# Nanobody substitutions against a Methanocorpusculaceae thioesterase domain

The target is a thioesterase domain-containing protein from Methanocorpusculaceae.

Target sequence: MHSYVEKIASVGAQANPTFQTLGIEPVSWGGGKAVLKMNVTPAIHNGSGFMQGGFYVILADEAIALAIFAELDAESGAATISETTNFFRGVNEGVIYGVAHVVRKGRRIVFAEGEVRKGSPDGELLSKTIVSYTMTKA

Starting nanobody, numbered sequentially along the chain: QVQLVESGGGLVRTGGSLRLSCAASGSLSRINVFKWYRQAPGLQREWIATIFSKGYTDYASSVEGRFTGSRENEETVYLYLNNLEPEDTAVYYCEVQDVKTGETYWGQGTQVTVSS

The two are predicted to dock like this:
């Protein structure tokens, strides 16, 4: 079990300063998947009163990282090679979910996807993020 | 196989208190996460608390300050229900996720009824 995953299971959001800063809570992880949630508050709105696009990316990125690390051994590392996000719908309030899964885990490269969804892990799709990661150590 | 059993529900007057228990039997990994939910008649199931493996507990705003979760050991958790109101009437369920295997297990629920 990767040490980051053990810390998440032990202390929840306290494992990750970004979670604490943004009010992100871990919901589930394992089997190449992860779910996070957070509230959309006025503090993260853009100038038009909708959630600023960078926060979609942060939530998806953190969900993807947890999905990947949940499949790694304690000594393994991974680093982002590329990350691309498409935005489909705005959101200004309520609970949103970052829902991620590993698409393919090769020896050196991992491909994963993360979505941001409204209201539930199966809710209305707001954005989709696609990443590739390099494995840094076995 | 892991089986969860909730207990401690019952009938209590408004303002009263109860302690619910959730106990796992079978092969549950040492690192696990328990959650408490409730479901009132005609409503969707509501998450109310998460108890992480080292005892840190997170609460829904609807119960924060009145309900307290605690972990006795790797296989048993409690939910202390204080200052109960009729709106707290529901079947209370626990769920555990074994972090090592990724498997989740649910209990059958325990009824809590709060009379005015």
């Amino acid at each position: 079990m990767h040490s980051y995953v053990e810390k998440i299971a032990s202390v929840g959001a306290q494992a990750n300063p970004t979670f604490q800063t943004l009010g992100i809570e871990p919901v589930s992880w394992g089997g190449g998947k992860a779910v996070l949630k957070m509230n959309v508050t006025p503090a993260i709105h853009n100038g038009s009163g909708f959630m600023q696009g960078g926060f979609y990316v942060i939530l998806a990125d953190e969900a993807i990282a947890l999905a990947i690390f949940a499949e790694l051994d304690a000594e393994s590392g991974a680093a982002t090679i590329s990350e691309t996000t498409n935005f489909f719908r705005g959101v200004n309030e309520g609970v949103i979910y970052g829902v991620a899964h590993v698409v393919r885990k090769g020896r050196r490269i991992v491909f994963a996807e993360g979505e941001v969804r409204k209201g539930s892990p199966d809710g209305e799709l707001l954005s989709k993020t696609i990443v590739s990661y390099t494995m840094t150590k076995a | 196989q892991v089986q969860l059993v909730e207990s401690g529900g019952g009938l209590v007057r408004t303002g009263g208190s109860l302690r619910l228990s959730c106990a796992a039997s079978g092969s549950l990994s040492r690192i696990n996460v328990f959650k408490w939910y409730r479901q009132a008649p005609g409503l969707q199931r509501e998450w109310i608390a998460t108890i992480f493996s080292k005892g840190y507990t997170d609460y829904a705003s609807s119960v924060e300050g009145r309900f307290t979760g605690s972990r006795e050991n790797e296989e048993t958790v409690y939910l202390y229900l204080n200052n109960l109101e009729p709106e707290d009437t529901a079947v209370y369920y626990c769920e555990v996720q074994d972090v090592k295997t990724g498997e989740t297990y649910w209990g059958q629920g325990t009824q809590v009824t709060v009379s005015s």

Every structure here, and every call on whether a change helps, hurts or preserves binding, is computed rather than measured.

## Phenylalanine 52 to isoleucine

The starting nanobody is our first reference. Its Phe52, in CDR2, rests against the target's Ala9, Gly12, Pro26 and Trp29. In the computational screen, changing it to isoleucine is predicted to weaken binding.

The variant has no reliable docked position, so there are no new contacts to read. Isoleucine keeps the hydrophobicity, but its branched shape may fit poorly where the flat ring lies.

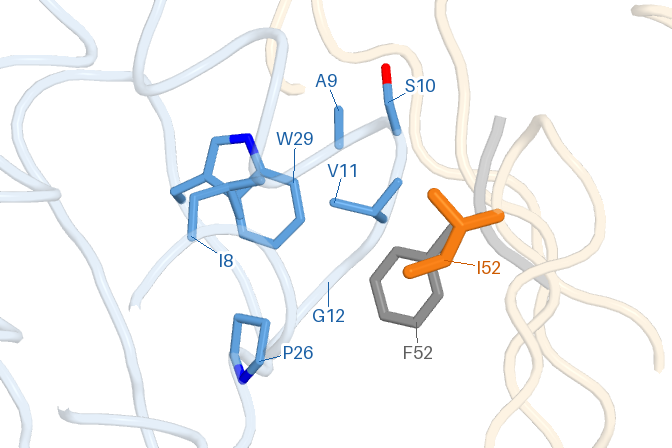
Phenylalanine 52 to isoleucine, laid onto the reference pose, with the old side chain gray, the new one orange and target residues including Ala9, Gly12, Pro26 and Trp29 blue. Dashes in these pictures mark polar contacts in a single prediction; the discussion ignores those that don't recur across predictions.

## Lysine 54 to tyrosine

Lys54 in CDR2 leans on the target's Ser10, and the two share a backbone-to-backbone hydrogen bond. Against the reference, tyrosine here is predicted to make a much poorer binder.

No trustworthy pose emerges. A backbone bond doesn't need lysine as such, so my guess is that the bulky ring disturbs how the loop sits against Ser10.

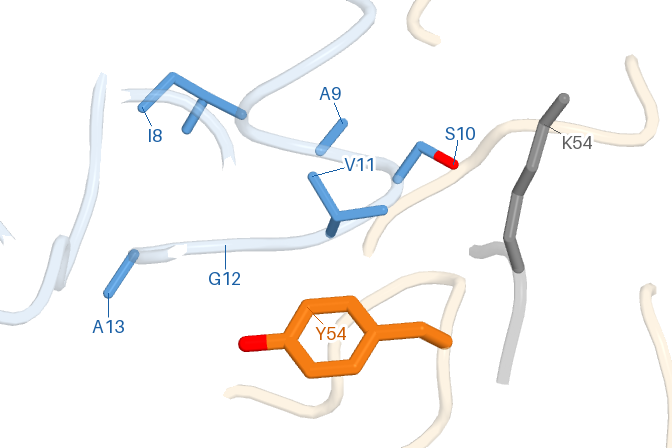
Lysine 54 to tyrosine, near the target's Ala9, Ser10 and Val11.

## Phenylalanine 52 to valine

This variant puts valine in place of the binder's ring that covers target Ala9, Gly12, Pro26 and Trp29. Honestly, it looks like a big step backward in the predictions.

Its placement is uncertain too. Like isoleucine, valine branches right next to the backbone, which may be awkward here, and it offers no side-chain hydrogen bond to offset the lost ring contact.

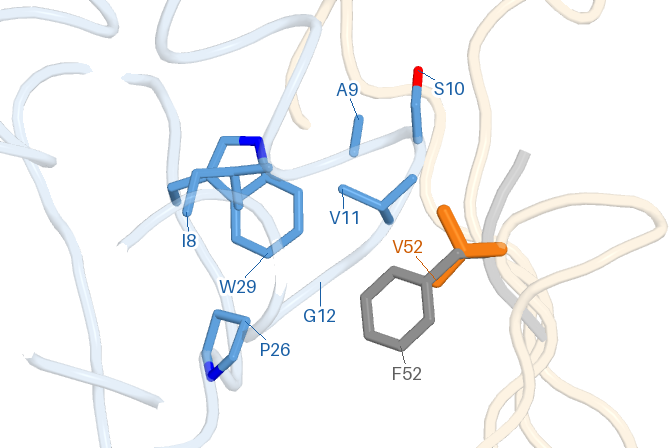
Valine replacing phenylalanine 52, laid onto the reference pose near target Ala9, Gly12, Pro26 and Trp29.

## Valine 33 to alanine

Val33 in CDR1 sits against Ala9 on the target's helix and Trp29 on a strand. With alanine there, computed binding is weaker than that of the reference.

The model can't settle on a complex. Alanine is probably too short to fill the space between those two nonpolar residues.

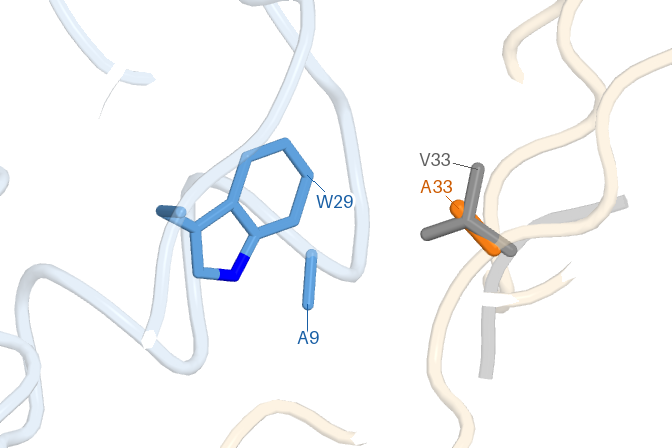
Valine 33 to alanine, with target Ala9 and Trp29.

## Serine 53 to isoleucine

The backbone of CDR2's Ser53 hydrogen-bonds to the backbone of target Ala9. Carrying isoleucine instead, the binder forms a weaker predicted interaction than the reference does.

There is no dependable pose to inspect. A large branched side chain may make it harder for the loop to bring its backbone up to the helix.

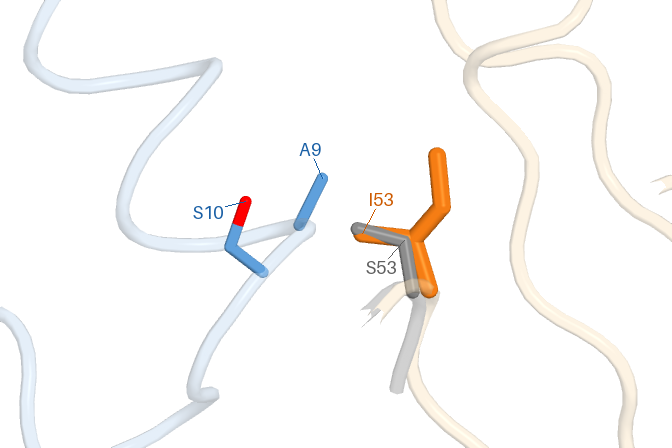
Serine 53 to isoleucine, beside target Ala9 and Ser10.

## Valine 99 to aspartate

Val99 in CDR3 makes nonpolar contact with the target's Met1 and Ala9. The screen predicts that substituting aspartate weakens binding.

The docking becomes uncertain. The likely trouble is that a carboxylate gives up water on entering this patch, and neither of those side chains can compensate it.

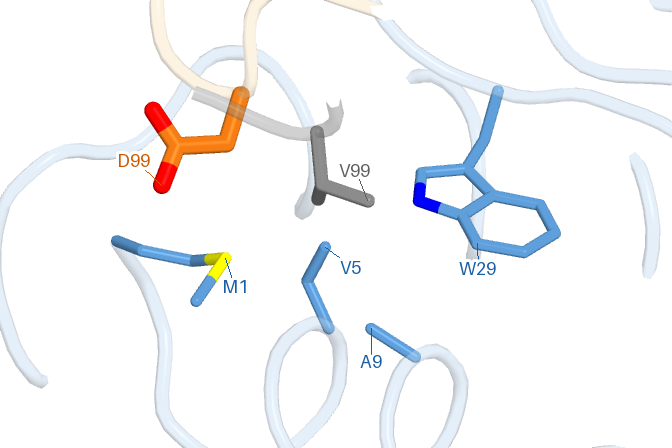
Valine 99 to aspartate, among target Met1, Val5, Ala9 and Trp29.

## Aspartate 58 to serine

Asp58 in CDR2 lies against the target's Glu25, putting negative charges close together. Compared with the reference, the serine variant is predicted to be a better binder.

Ser58 still touches Glu25 but carries no charge, so relief of repulsion is the natural explanation. This variant becomes the reference.

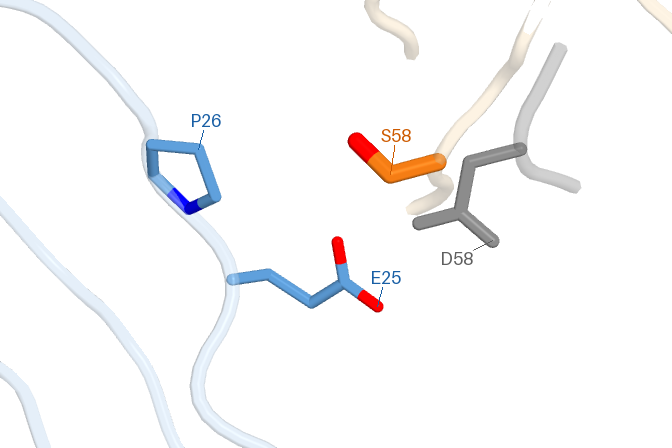
Aspartate 58 to serine, next to target Glu25 and Pro26.

## Valine 33 to isoleucine, phenylalanine 52 to tyrosine and tyrosine 56 to leucine

Three binder residues change together. Val33 touches target Ala9 and Trp29, while Phe52 covers Ala9, Gly12, Pro26 and Trp29. In the current reference, CDR2's Tyr56 contacts Val11 and Gln14 and hydrogen-bonds to the latter. As modelled, the combination looks like a step backward.

The pose shifts. Ile33 keeps its partners, but Tyr52 loses Pro26 and Trp29, and Leu56 retains only Val11. The binder's Ser53 gains a hydrogen bond to the Ala9 backbone, while Lys54 loses its backbone bond to Ser10 and framework Trp47 leaves Val27 and Lys37. Those losses plausibly outweigh the gain, though no single substitution can be blamed. The reference stays.

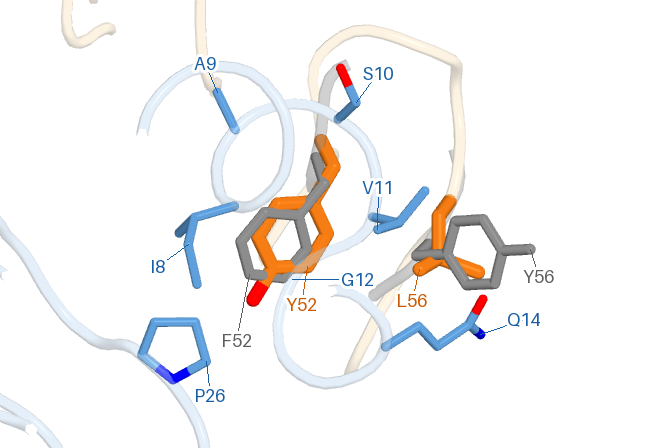
Phenylalanine 52 to tyrosine and tyrosine 56 to leucine, near target Ala9, Val11, Gly12, Gln14 and Pro26.

## Lysine 35 to arginine

Lys35 in CDR1 donates a hydrogen bond to the backbone of Val27, in a target strand. For the arginine variant, predicted binding is far stronger than that of the reference.

Arg35 keeps that bond and also lies against Ser28. Elsewhere, the binder's Thr50 gains a hydrogen bond to the Val27 backbone, Glu64 forms a salt bridge with target Lys37, and Gln97 settles against Trp29. The charge is unchanged, so I suspect the longer reach and broad guanidinium group seat the binder better along the strand. This is the new reference.

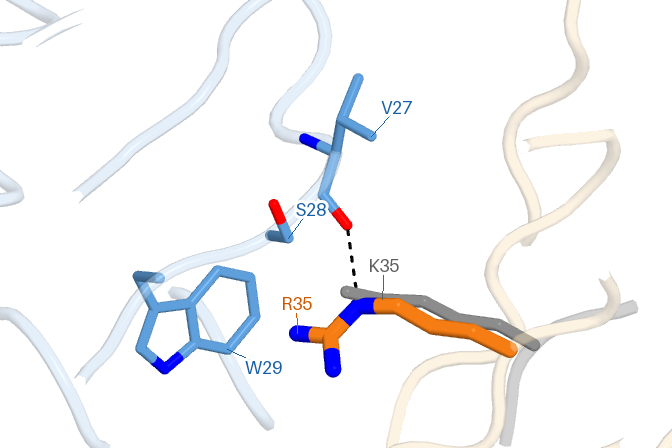
Lysine 35 to arginine, alongside target Val27, Ser28 and Trp29.

## Phenylalanine 52 to leucine, serine 58 to arginine and glutamine 97 to arginine

In the reference, Phe52 covers target Ala9, Gly12, Pro26 and Trp29, and Ser58 touches Glu25. Gln97 in CDR3 rests on Trp29 and hydrogen-bonds to its backbone. Carrying all three substitutions, the binder is expected to interact far more weakly.

No convincing pose is found. Arginine opposite Glu25 sounds attractive on charge alone, but two long side chains and a reshaped position 52 may be more than the interface can accommodate. Their effects can't be separated, and none is kept.

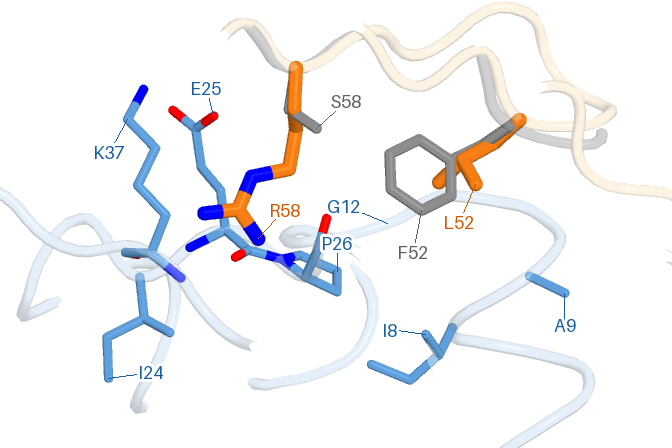
Phenylalanine 52 to leucine and serine 58 to arginine, laid onto the reference pose near target Ala9, Gly12, Glu25 and Pro26.

## Phenylalanine 52 to serine

Here a small polar side chain replaces the binder's ring over target Ala9, Gly12, Pro26 and Trp29. In the screen, this is predicted to leave binding about the same.

Ser52 hydrogen-bonds to the backbone of target Ser10 and touches Val11, while the binder's Gln97 loses its close fit against Trp29. The new polar contact seems to make up for the ring, something isoleucine and valine side chains cannot offer. So position 52 needn't be aromatic or even hydrophobic. With no clear gain, the reference keeps Phe52.

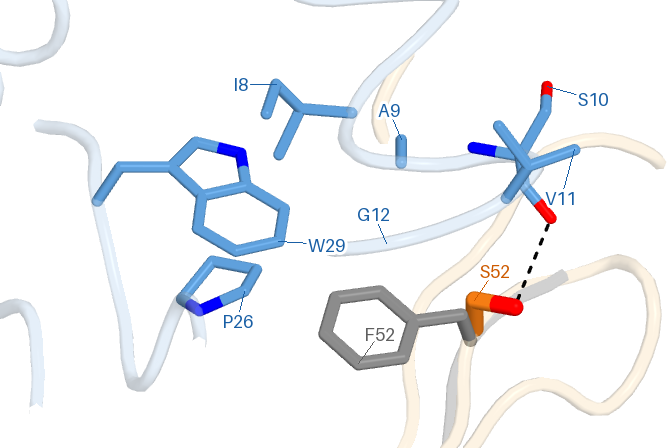
Phenylalanine 52 to serine, with target residues Ile8 through Gly12, Pro26 and Trp29.

## Arginine 30 to serine, phenylalanine 52 to serine and threonine 57 to valine

Neither Arg30 in CDR1 nor Thr57 in CDR2 has a steady contact with the target, whereas Phe52 still covers Ala9, Gly12, Pro26 and Trp29. Against the reference, these substitutions together are predicted to give a better binder.

Ser52 again bonds to the Ser10 backbone and touches Val11. Ser30 and Val57 make no lasting target contact, and the binder loses some packing, between Lys54 and Val11 and between Gln97 and Trp29. The contacts don't explain the gain. Since Ser52 alone is neutral, one or both of the other substitutions probably contribute, perhaps through loop shape. All three go into the new reference.

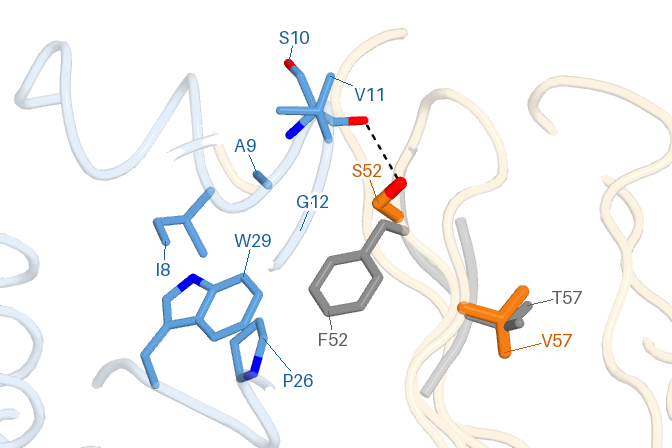
Phenylalanine 52 to serine and threonine 57 to valine, with target residues including Ala9, Ser10 and Val11.

## Threonine 50 to valine

Thr50 in CDR2 hydrogen-bonds to the backbone of target Val27. Frankly, the modelled valine variant looks like a major step backward.

Val50 only grazes Pro26 and Val27. This is an informative comparison, because valine is nearly the same shape as threonine, with a methyl in place of the hydroxyl. That points to the hydrogen bond as the thing this position supplies.

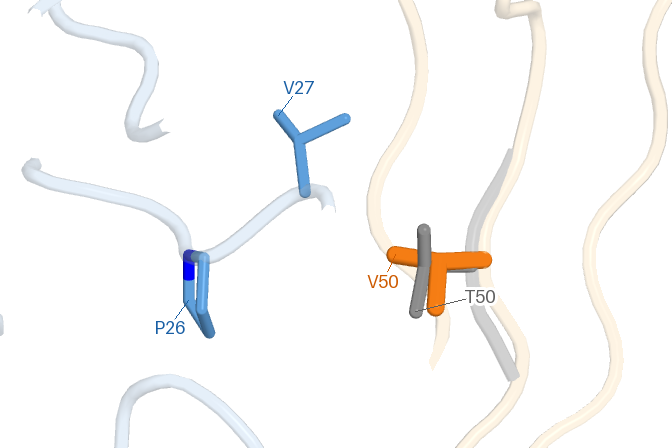
Threonine 50 to valine, beside target Pro26 and Val27.

## Asparagine 32 to isoleucine

Asn32 in CDR1 makes only glancing contact with target Ala9. With isoleucine, computed binding is on par with the reference.

Ile32 has no steady target contact, although the binder's Ser52 now also rests against Ser10. Position 32 appears too peripheral for extra hydrophobicity to pay off, and Asn32 stays.

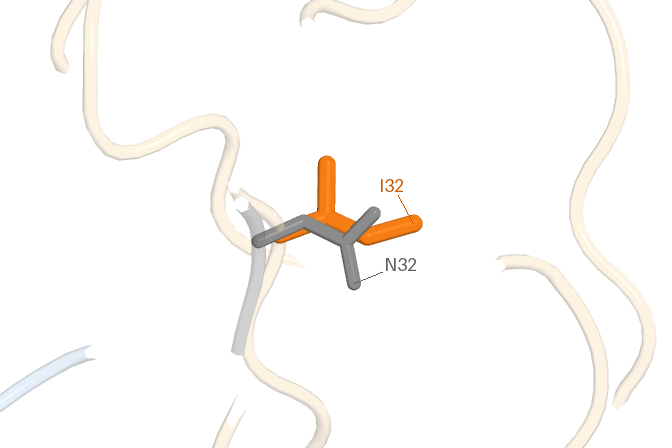
Asparagine 32 to isoleucine, with no target residue close enough to be drawn.

## Serine 58 to aspartate

In the current reference, Ser58 both touches and hydrogen-bonds to target Glu25. Carrying aspartate again, the binder forms a far weaker predicted interaction.

The variant can't be placed reliably. Aspartate would replace a hydrogen-bond donor with a negative charge beside Glu25, which agrees with the earlier benefit of removing it. Ser58 is kept.

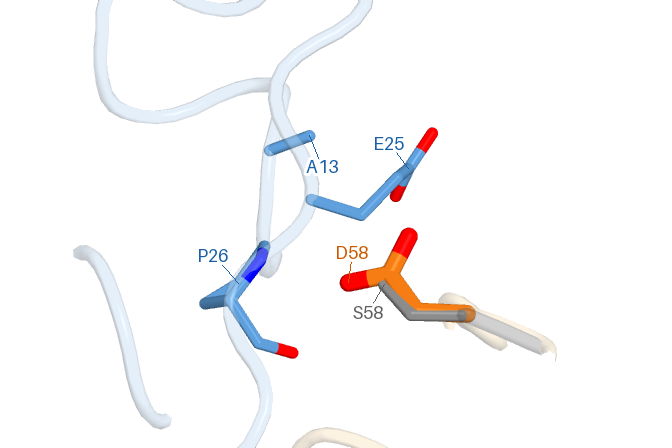
Serine 58 to aspartate, laid onto the reference pose near target Ala13, Glu25 and Pro26.

## The final design

The best design carries five substitutions: arginine 30 to serine, lysine 35 to arginine, phenylalanine 52 to serine, threonine 57 to valine and aspartate 58 to serine. It is predicted to bind far better than the starting nanobody, and its interface is modelled with confidence.

Final sequence: QVQLVESGGGLVRTGGSLRLSCAASGSLSSINVFRWYRQAPGLQREWIATISSKGYVSYASSVEGRFTGSRENEETVYLYLNNLEPEDTAVYYCEVQDVKTGETYWGQGTQVTVSS

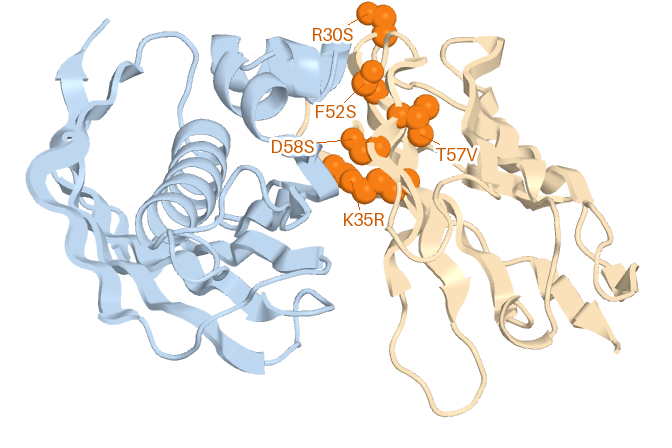
The whole final complex, with the target pale blue, the binder pale orange and the side chains that differ from the start as orange spheres.

## What this target wants

Along the target strand from Glu25 to Trp29, the predictions favor well-placed hydrogen-bond donors. The binder's Arg35 and Thr50 both reach the Val27 backbone, and arginine over lysine is the largest single predicted gain. Keep the hydroxyl at 50, and use a small neutral donor such as serine at 58, avoiding an acid opposite Glu25. Gln97 bonds to the Trp29 backbone, though it is never varied alone.

Around the target's Ala9, the predictions favor modest nonpolar side chains, namely the binder's Val33 and Val99. Avoid alanine at 33 and aspartate at 99. CDR2 meets the Ala9 and Ser10 backbone through Ser52, Ser53 and Lys54, with Tyr56 against Val11 and Gln14. Position 52 accepts phenylalanine or serine, but isoleucine and valine fare poorly, as do isoleucine at 53 and tyrosine at 54.

The final model also uses the binder's Ile31 against Glu6, Trp47 against Val27, Lys37 and Tyr97, Tyr59 and Glu64 against Lys37, and Ser61 against Asn39 and Val95. None of these binder positions is varied, so their preferences remain open.